Mutational analysis of a nanobody designed against the sulfur carrier protein ThiS

Target, bacterial ThiS: MKILCNGEAQETPSGTRVADYLSQLGLDASSVVVECDGKILTREEYASHVLQDGSVLELIRFVGGG

Starting nanobody (VHH): QVQLVESGGGLVQPGGSLRLSCAASGFTSRHHAMGWFRQDPGKEREFVAALLAAIDRTAYADSVKGRFTISRDNAKNTLYLQMNNPKPEDTAVYYCARPKEPLFSGAIEEYGYWGQGTQVTVSS

Folding the sequences together gives this model.
Amino acid sequence: MKILCNGEAQETPSGTRVADYLSQLGLDASSVVVECDGKILTREEYASHVLQDGSVLELIRFVGGG
Amino acid sequence: QVQLVESGGGLVQPGGSLRLSCAASGFTSRHHAMGWFRQDPGKEREFVAALLAAIDRTAYADSVKGRFTISRDNAKNTLYLQMNNPKPEDTAVYYCARPKEPLFSGAIEEYGYWGQGTQVTVSS
Repeated sequence: MKILCNGEAQETPSGTRVADYLSQLGLDASSVVVECDGKILTREEYASHVLQDGSVLELIRFVGGG
Repeated sequence: QVQLVESGGGLVQPGGSLRLSCAASGFTSRHHAMGWFRQDPGKEREFVAALLAAIDRTAYADSVKGRFTISRDNAKNTLYLQMNNPKPEDTAVYYCARPKEPLFSGAIEEYGYWGQGTQVTVSS
């Protein structure tokens, strides 16, 4: 299954949830904002939102600096 | 290609107001944080404010909190800095900037795209 993440093509198994994908990337869900296909997901939706073929993800990290 | 063009600088009286604009192109400003920095003559460039438009997250330097407001117009891909009650110490060249990576931060080292700057002078 193909998805686009921050403008780059990625492959992931069918049935991959957003939370699974974030874990695969080693990202802390509490420090990232996820937009999928134009919708900002809530933290609760990370566990239930299933990625589709052609899904477009935008991941934005919060970087501590004061 | 990423371009940032500031405008709206000029002379302003203490206690007045001025609005700076930053026209952005070459990226979708909704998904990238954007910020304002300023540089006094003879000093290092310092953080003023940042906005992540997708979630309306803002951050401000302590020296401008309550006086300056960062905002944007989604339709125009334009970032604003509303400067209310400016003081002589706000005199500087103001720069619009964007981080190198998709992140939200006030740390200058995270920013890699810069405009040419616009001069703001607060008269005494």

The site combined a hydrophobic surface on ThiS (Val33, Ile40, Ile60, Phe62 and Val63) with the acidic Glu35 and Glu58. The nanobody's CDR1 faced the acidic residues, CDR2 covered much of the hydrophobic surface, and CDR3 paired with the target backbone at Arg61 and Val63. Residues are numbered sequentially along each chain, not by an antibody scheme.

All structures, and all effects on binding, were computed rather than measured. Each design was made from the parent, the best sequence up to that point, and all mutations were in the nanobody.

Design 1 combined R57I and P102G. Arg57 in CDR2 had rested on target Phe62, and Pro102 in CDR3 had shared a backbone hydrogen bond with target Arg61. The pair was predicted to be very harmful, and no reliable complex emerged. Glycine may have loosened a loop that proline held in shape, though the two effects could not be separated.

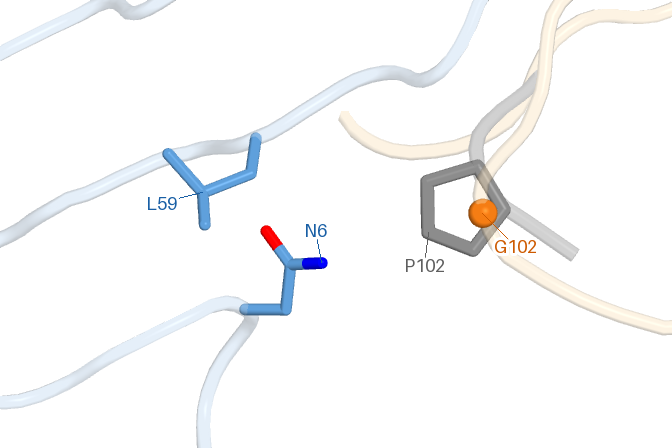
P102G near target Asn6 and Leu59, with the old side chain gray, the new one orange and target residues blue. The close-ups each come from a single predicted structure, whose polar contacts are dashed; the text counts only contacts that most of the models share.

Design 2 joined P102S, at the same backbone contact, to I55S in CDR2, where isoleucine had lain against target Val33, Ile40 and Phe62. This was predicted to be strongly harmful. The nanobody could not be placed with confidence, plausibly because serine is too small and polar to cover that patch and lacks proline's rigidity.

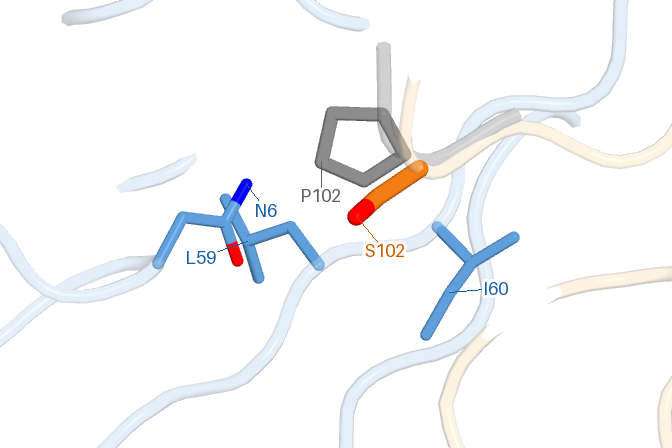
P102S beside target Asn6, Leu59 and Ile60.

In design 3, R30T replaced the CDR1 arginine that formed a salt bridge with target Glu35, and I55W enlarged the residue on the hydrophobic patch. The prediction was of a very harmful change, with no dependable binding mode. Lost charge pairing, crowding by tryptophan, or both could have been responsible.

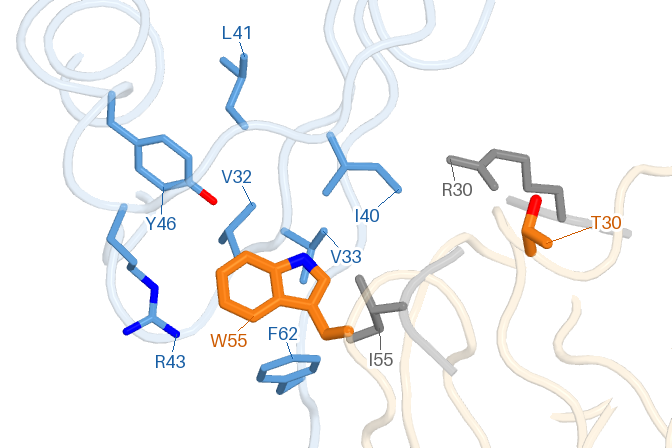
I55W and R30T with target residues including Val33, Ile40 and Phe62.

Design 4 carried only L103Y, at a CDR3 leucine that had touched target Arg61 and Val63. It was predicted to be harmful, though less so than the preceding designs. The complex became uncertain, suggesting that a large aromatic side chain fitted here less easily than leucine.

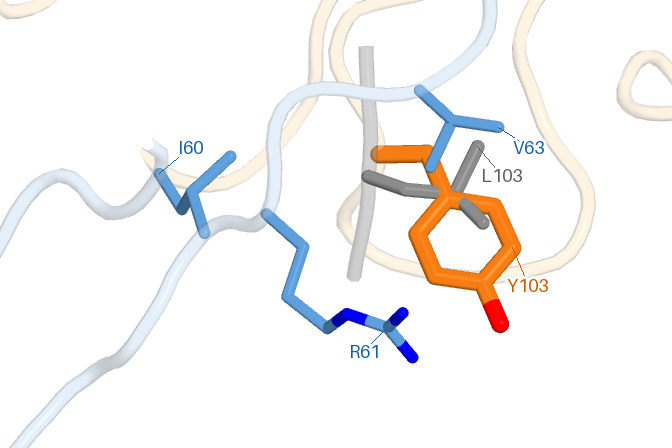
L103Y next to target Ile60, Arg61 and Val63.

P102A and L103S made up design 5, altering the proline bonded to target Arg61 and the leucine against target Arg61 and Val63. Together they were predicted to be harmless, but without a gain the parent was retained. Ala102 kept the backbone bond and added contact with target Ile60, while Ser103 only grazed target Ile60, Arg61 and Val63. Backbone pairing thus seemed more important than either original side chain, although the alanine contact may have offset a loss at 103.

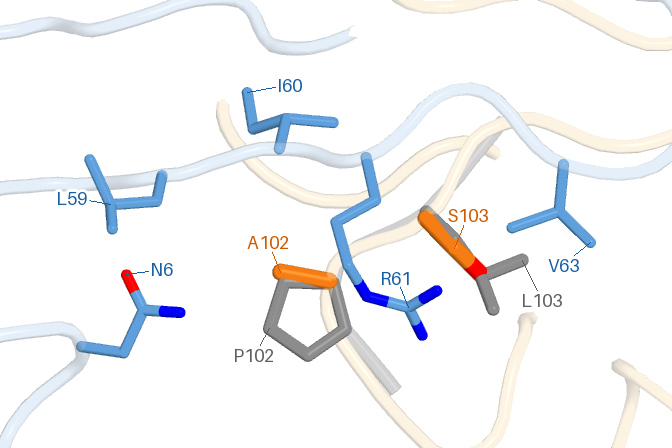
P102A and L103S among target Asn6, Leu59, Ile60, Arg61 and Val63.

Design 6 paired I55L, at the contact with target Val33, Ile40 and Phe62, with L103F, at the contact with target Arg61 and Val63. The combination was predicted to be highly harmful and gave no trustworthy structure. Both positions stayed hydrophobic, so shape was the likelier problem, whether the shifted branch at 55 or the ring at 103.

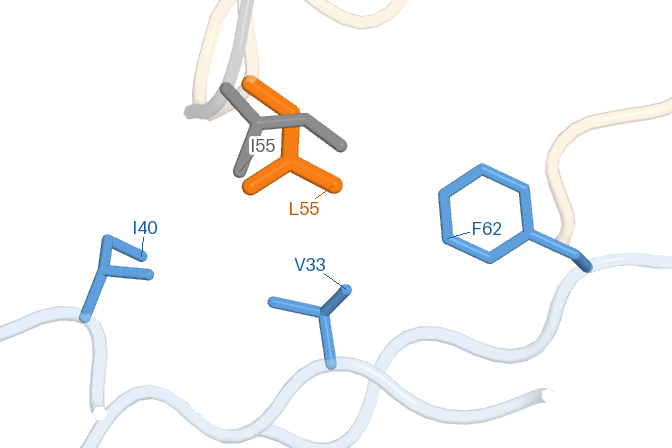
I55L with target Val33, Ile40 and Phe62.

Design 7 introduced R57Q alone, at the arginine lying on target Phe62. The mutation was predicted to be helpful, and this design became the parent. Gln57 touched the same ring, so the contacts did not explain the gain. Removing a positive charge beside a hydrophobic surface may have lowered the cost of shedding water.

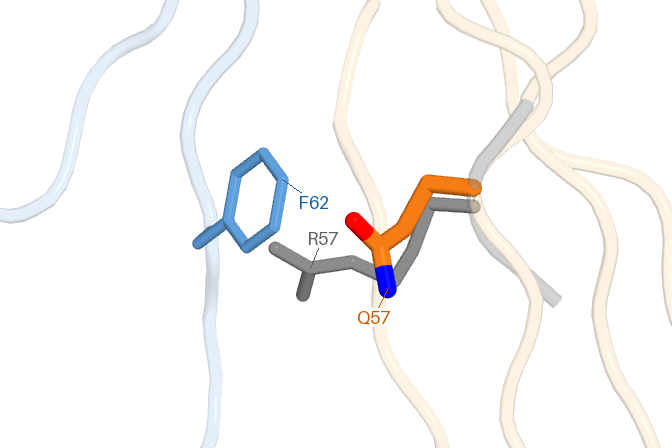
R57Q beside target Phe62.

In design 8, P99V and A107I changed CDR3 residues that had made no lasting contact with ThiS. The pair was predicted to be helpful, and both were carried forward. Val99 still made no steady contact, whereas Ile107 reached target Val63 and Gly64. The added hydrophobic contact was a plausible cause, but an effect of Val99 on loop shape could not be excluded.

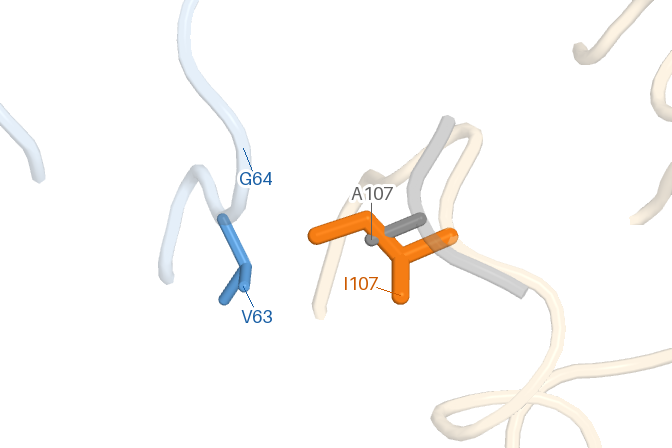
A107I with target Val63 and Gly64.

Design 9 combined P102A, at the backbone bond to target Arg61, with I107S, at the new contact with target Val63 and Gly64. A very harmful effect was predicted, and the nanobody had no well-defined position. Because Ala102 had been tolerated in design 5, suspicion fell on the polar Ser107, although alanine might have behaved differently in this parent.

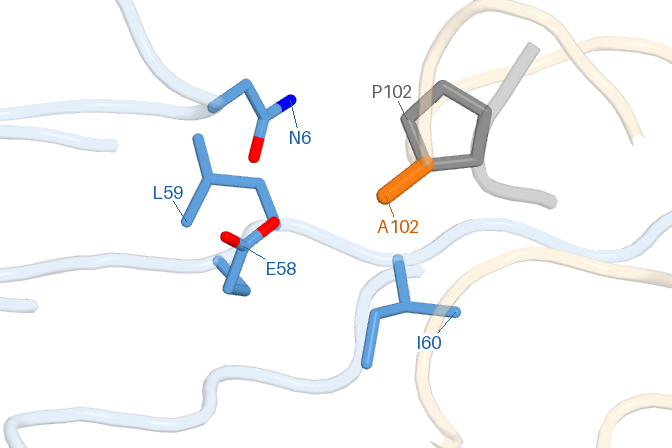
P102A near target Asn6, Glu58, Leu59 and Ile60.

Design 10 contained R30S and L52G. Arg30 had paired with target Glu35, and Leu52 in CDR2 had leaned on target Ile60. These mutations were predicted to be severely harmful, leaving no credible complex. Giving up a salt bridge and a hydrophobic contact at once probably left too little to anchor CDR1 and CDR2.

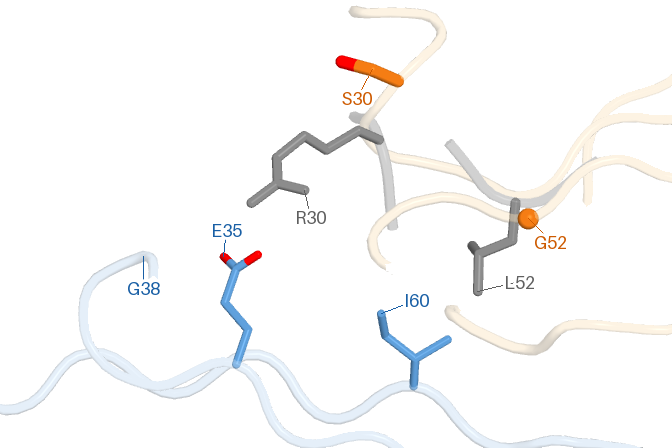
R30S and L52G laid onto the parent's pose, with target Glu35, Gly38 and Ile60.

The sole mutation in design 11 was F104V. Phe104 in CDR3 had formed backbone hydrogen bonds with target Arg61 and Val63 while resting against target Phe62. Its replacement was predicted to be very harmful. Val104 kept all these contacts, but nanobody Ile107 lost touch with target Val63. The aromatic ring presumably filled space and supported the loop in a way the smaller valine could not.

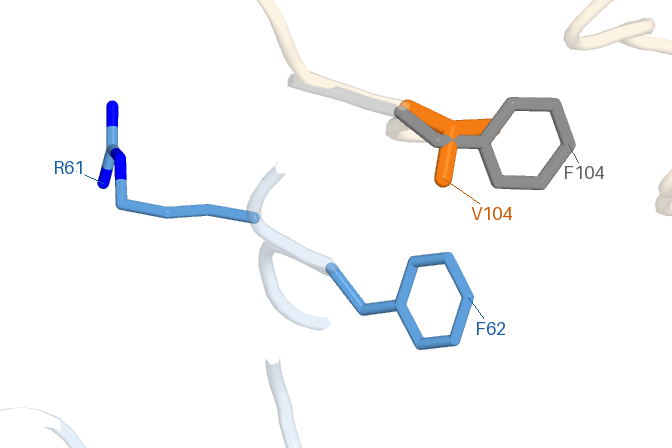
F104V next to target Arg61 and Phe62.

Design 12 brought together I55W, on the patch of target Val33, Ile40 and Phe62, and P102G, at the backbone link to target Arg61. It was predicted to be strongly harmful, and no reliable arrangement was found. Excess bulk and added flexibility were again possible causes, neither having been examined alone.

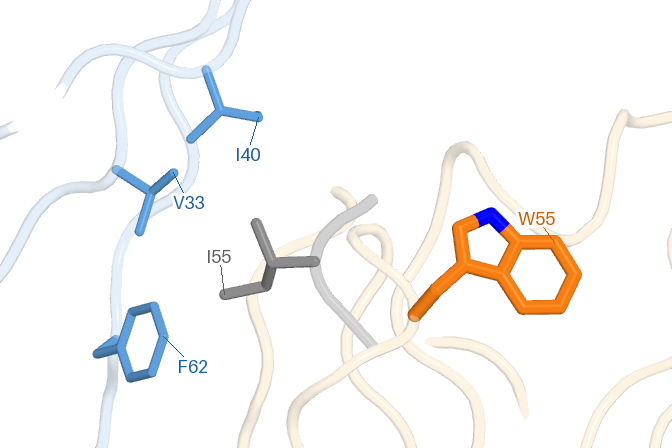
I55W laid onto the parent's pose, with target Val33, Ile40 and Phe62.

In design 13, Q57V and F104D altered residues that both touched target Phe62, the latter also bonding to the target backbone. The result was predicted to be very harmful, with the binding mode unresolved. Burying a charged aspartate beside a phenyl ring would be costly, though Val57 may also have contributed.

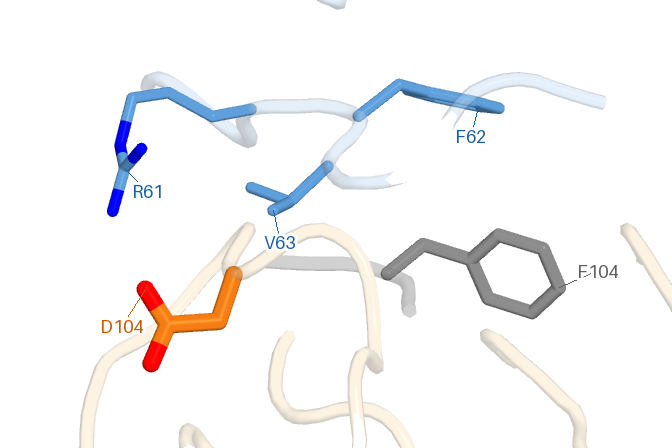
F104D superimposed on the parent's pose, with target Arg61, Phe62 and Val63.

Design 14 applied P102T and L103Y to the residues running along target Arg61 and Val63. The pair was predicted to be highly harmful. Yet Thr102 kept its backbone bond and gained hydrogen bonds to target Asn6 and the backbone of target Leu59, while Tyr103 retained leucine's partners. These contacts did not account for the decline, although tyrosine had already been unfavorable alone, and new hydrogen bonds need not repay the loss of bonds to water.

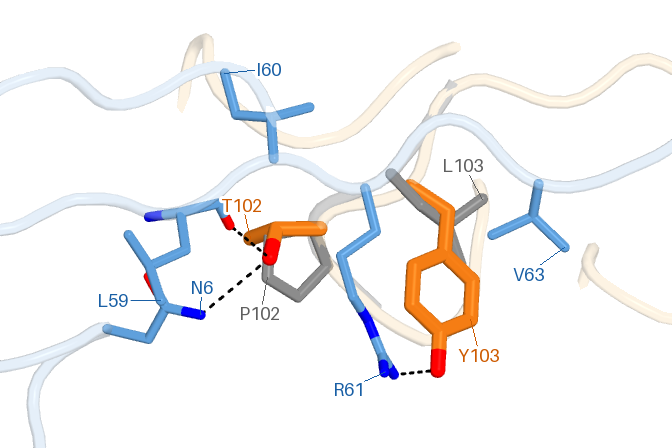
P102T and L103Y among target Asn6, Leu59, Ile60, Arg61 and Val63.

Design 15 carried L52I and L103V, at leucines that had met target Ile60 and target Arg61 and Val63, respectively. The exchange was predicted to be harmless, with no advantage, and was not kept. Both new residues preserved those contacts, suggesting that these positions accepted aliphatic side chains of similar or smaller size.

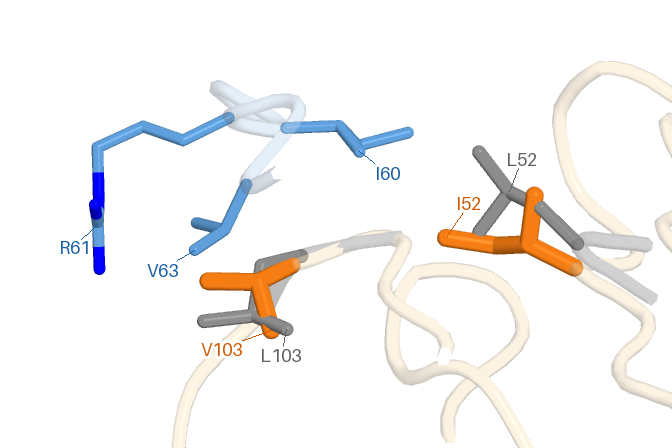
L103V and L52I with target Ile60, Arg61 and Val63.

Design 16 combined Q57H, at the contact with target Phe62, and E110Y, at a CDR3 glutamate lying against target Val63. Predicted to be helpful, it became the parent. His57 and Tyr110 kept the same partners; elsewhere, nanobody Leu52 gained contact with target Phe62, and nanobody Ile107 lost contact with target Val63. Histidine may have suited the neighboring ring, and tyrosine may have matched valine better than a charged residue did, but neither could be credited individually.

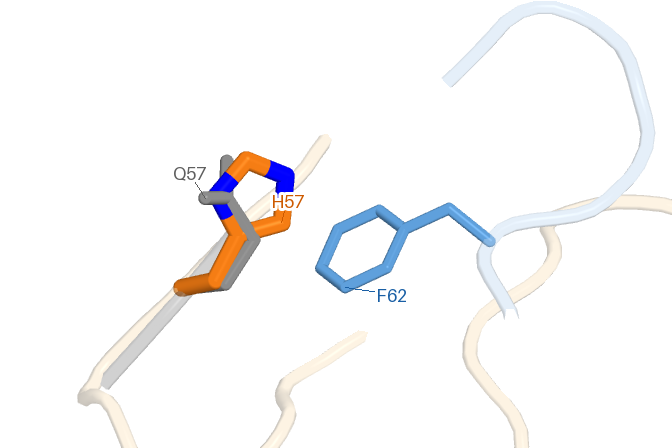
Q57H beside target Phe62.

Design 17 made the single mutation G112A, at a CDR3 glycine with no persistent target contact. It was predicted to be harmless but no better, so the parent stood. Ala112 likewise made no steady contact, and the loop apparently had room for its methyl group.

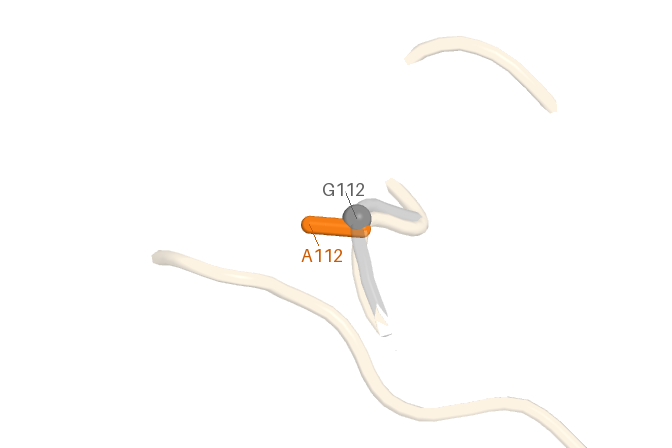
G112A, with no target residue close enough to be drawn.

Design 18 coupled G112A, outside the interface, with F104V, at the residue touching target Phe62 and bonded to target Arg61 and Val63. This was predicted to be very harmful and yielded no dependable complex. Valine was the probable cause, since F104V alone had been strongly unfavorable and G112A alone neutral.

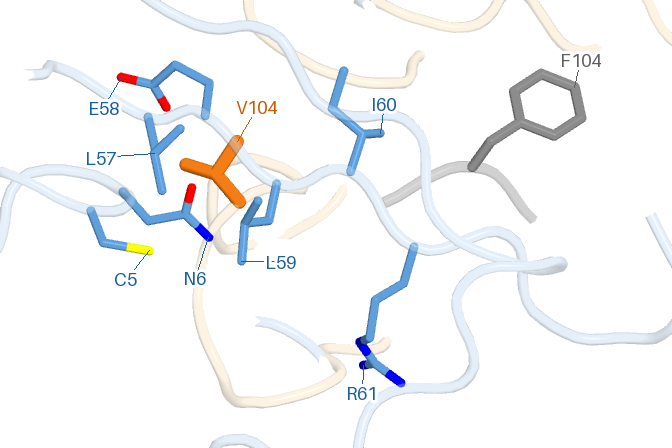
F104V laid onto the parent's pose, with target residues including Asn6, Leu59, Ile60 and Arg61.

The best sequence overall was design 16, which differed from the start by R57H, P99V, A107I and E110Y. It was predicted to be far better than the starting nanobody, and its interface was modelled with confidence.

Final nanobody: QVQLVESGGGLVQPGGSLRLSCAASGFTSRHHAMGWFRQDPGKEREFVAALLAAIDHTAYADSVKGRFTISRDNAKNTLYLQMNNPKPEDTAVYYCARVKEPLFSGIIEYYGYWGQGTQVTVSS

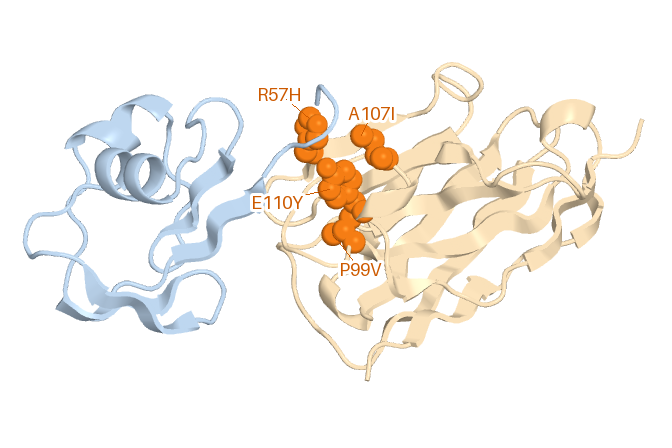
The final complex, with ThiS pale blue, the nanobody pale orange and side chains that differ from the start shown as orange spheres.

Overall, the predictions favored a binder whose residues 102 and 104 paired with the backbone of target Arg61 and Val63, with phenylalanine at 104 against target Phe62 as the clearest side-chain preference. The best model also had a salt bridge from binder Glu101 to target Arg61 and a hydrogen bond from binder Ser105 to the backbone of target Val63. Binder Arg30 and His31 met target Glu35, while an aliphatic residue at 52 and isoleucine at 55 covered the hydrophobic surface, although 30, 52 and 55 were changed only alongside other positions and 31 was never varied.

Predicted gains came with glutamine or histidine at binder position 57, valine at 99 together with isoleucine at 107, and tyrosine at 110 alongside the histidine. Position 103 accepted leucine or, in paired changes, valine or serine. The predictions disfavored valine at 104 and aromatic residues at 103. On the weaker evidence of paired mutations, they also argued against aspartate at 104, serine at 107, replacing Ile55, shortening Arg30 or Leu52, isoleucine or valine at 57, and glycine, serine or threonine at 102.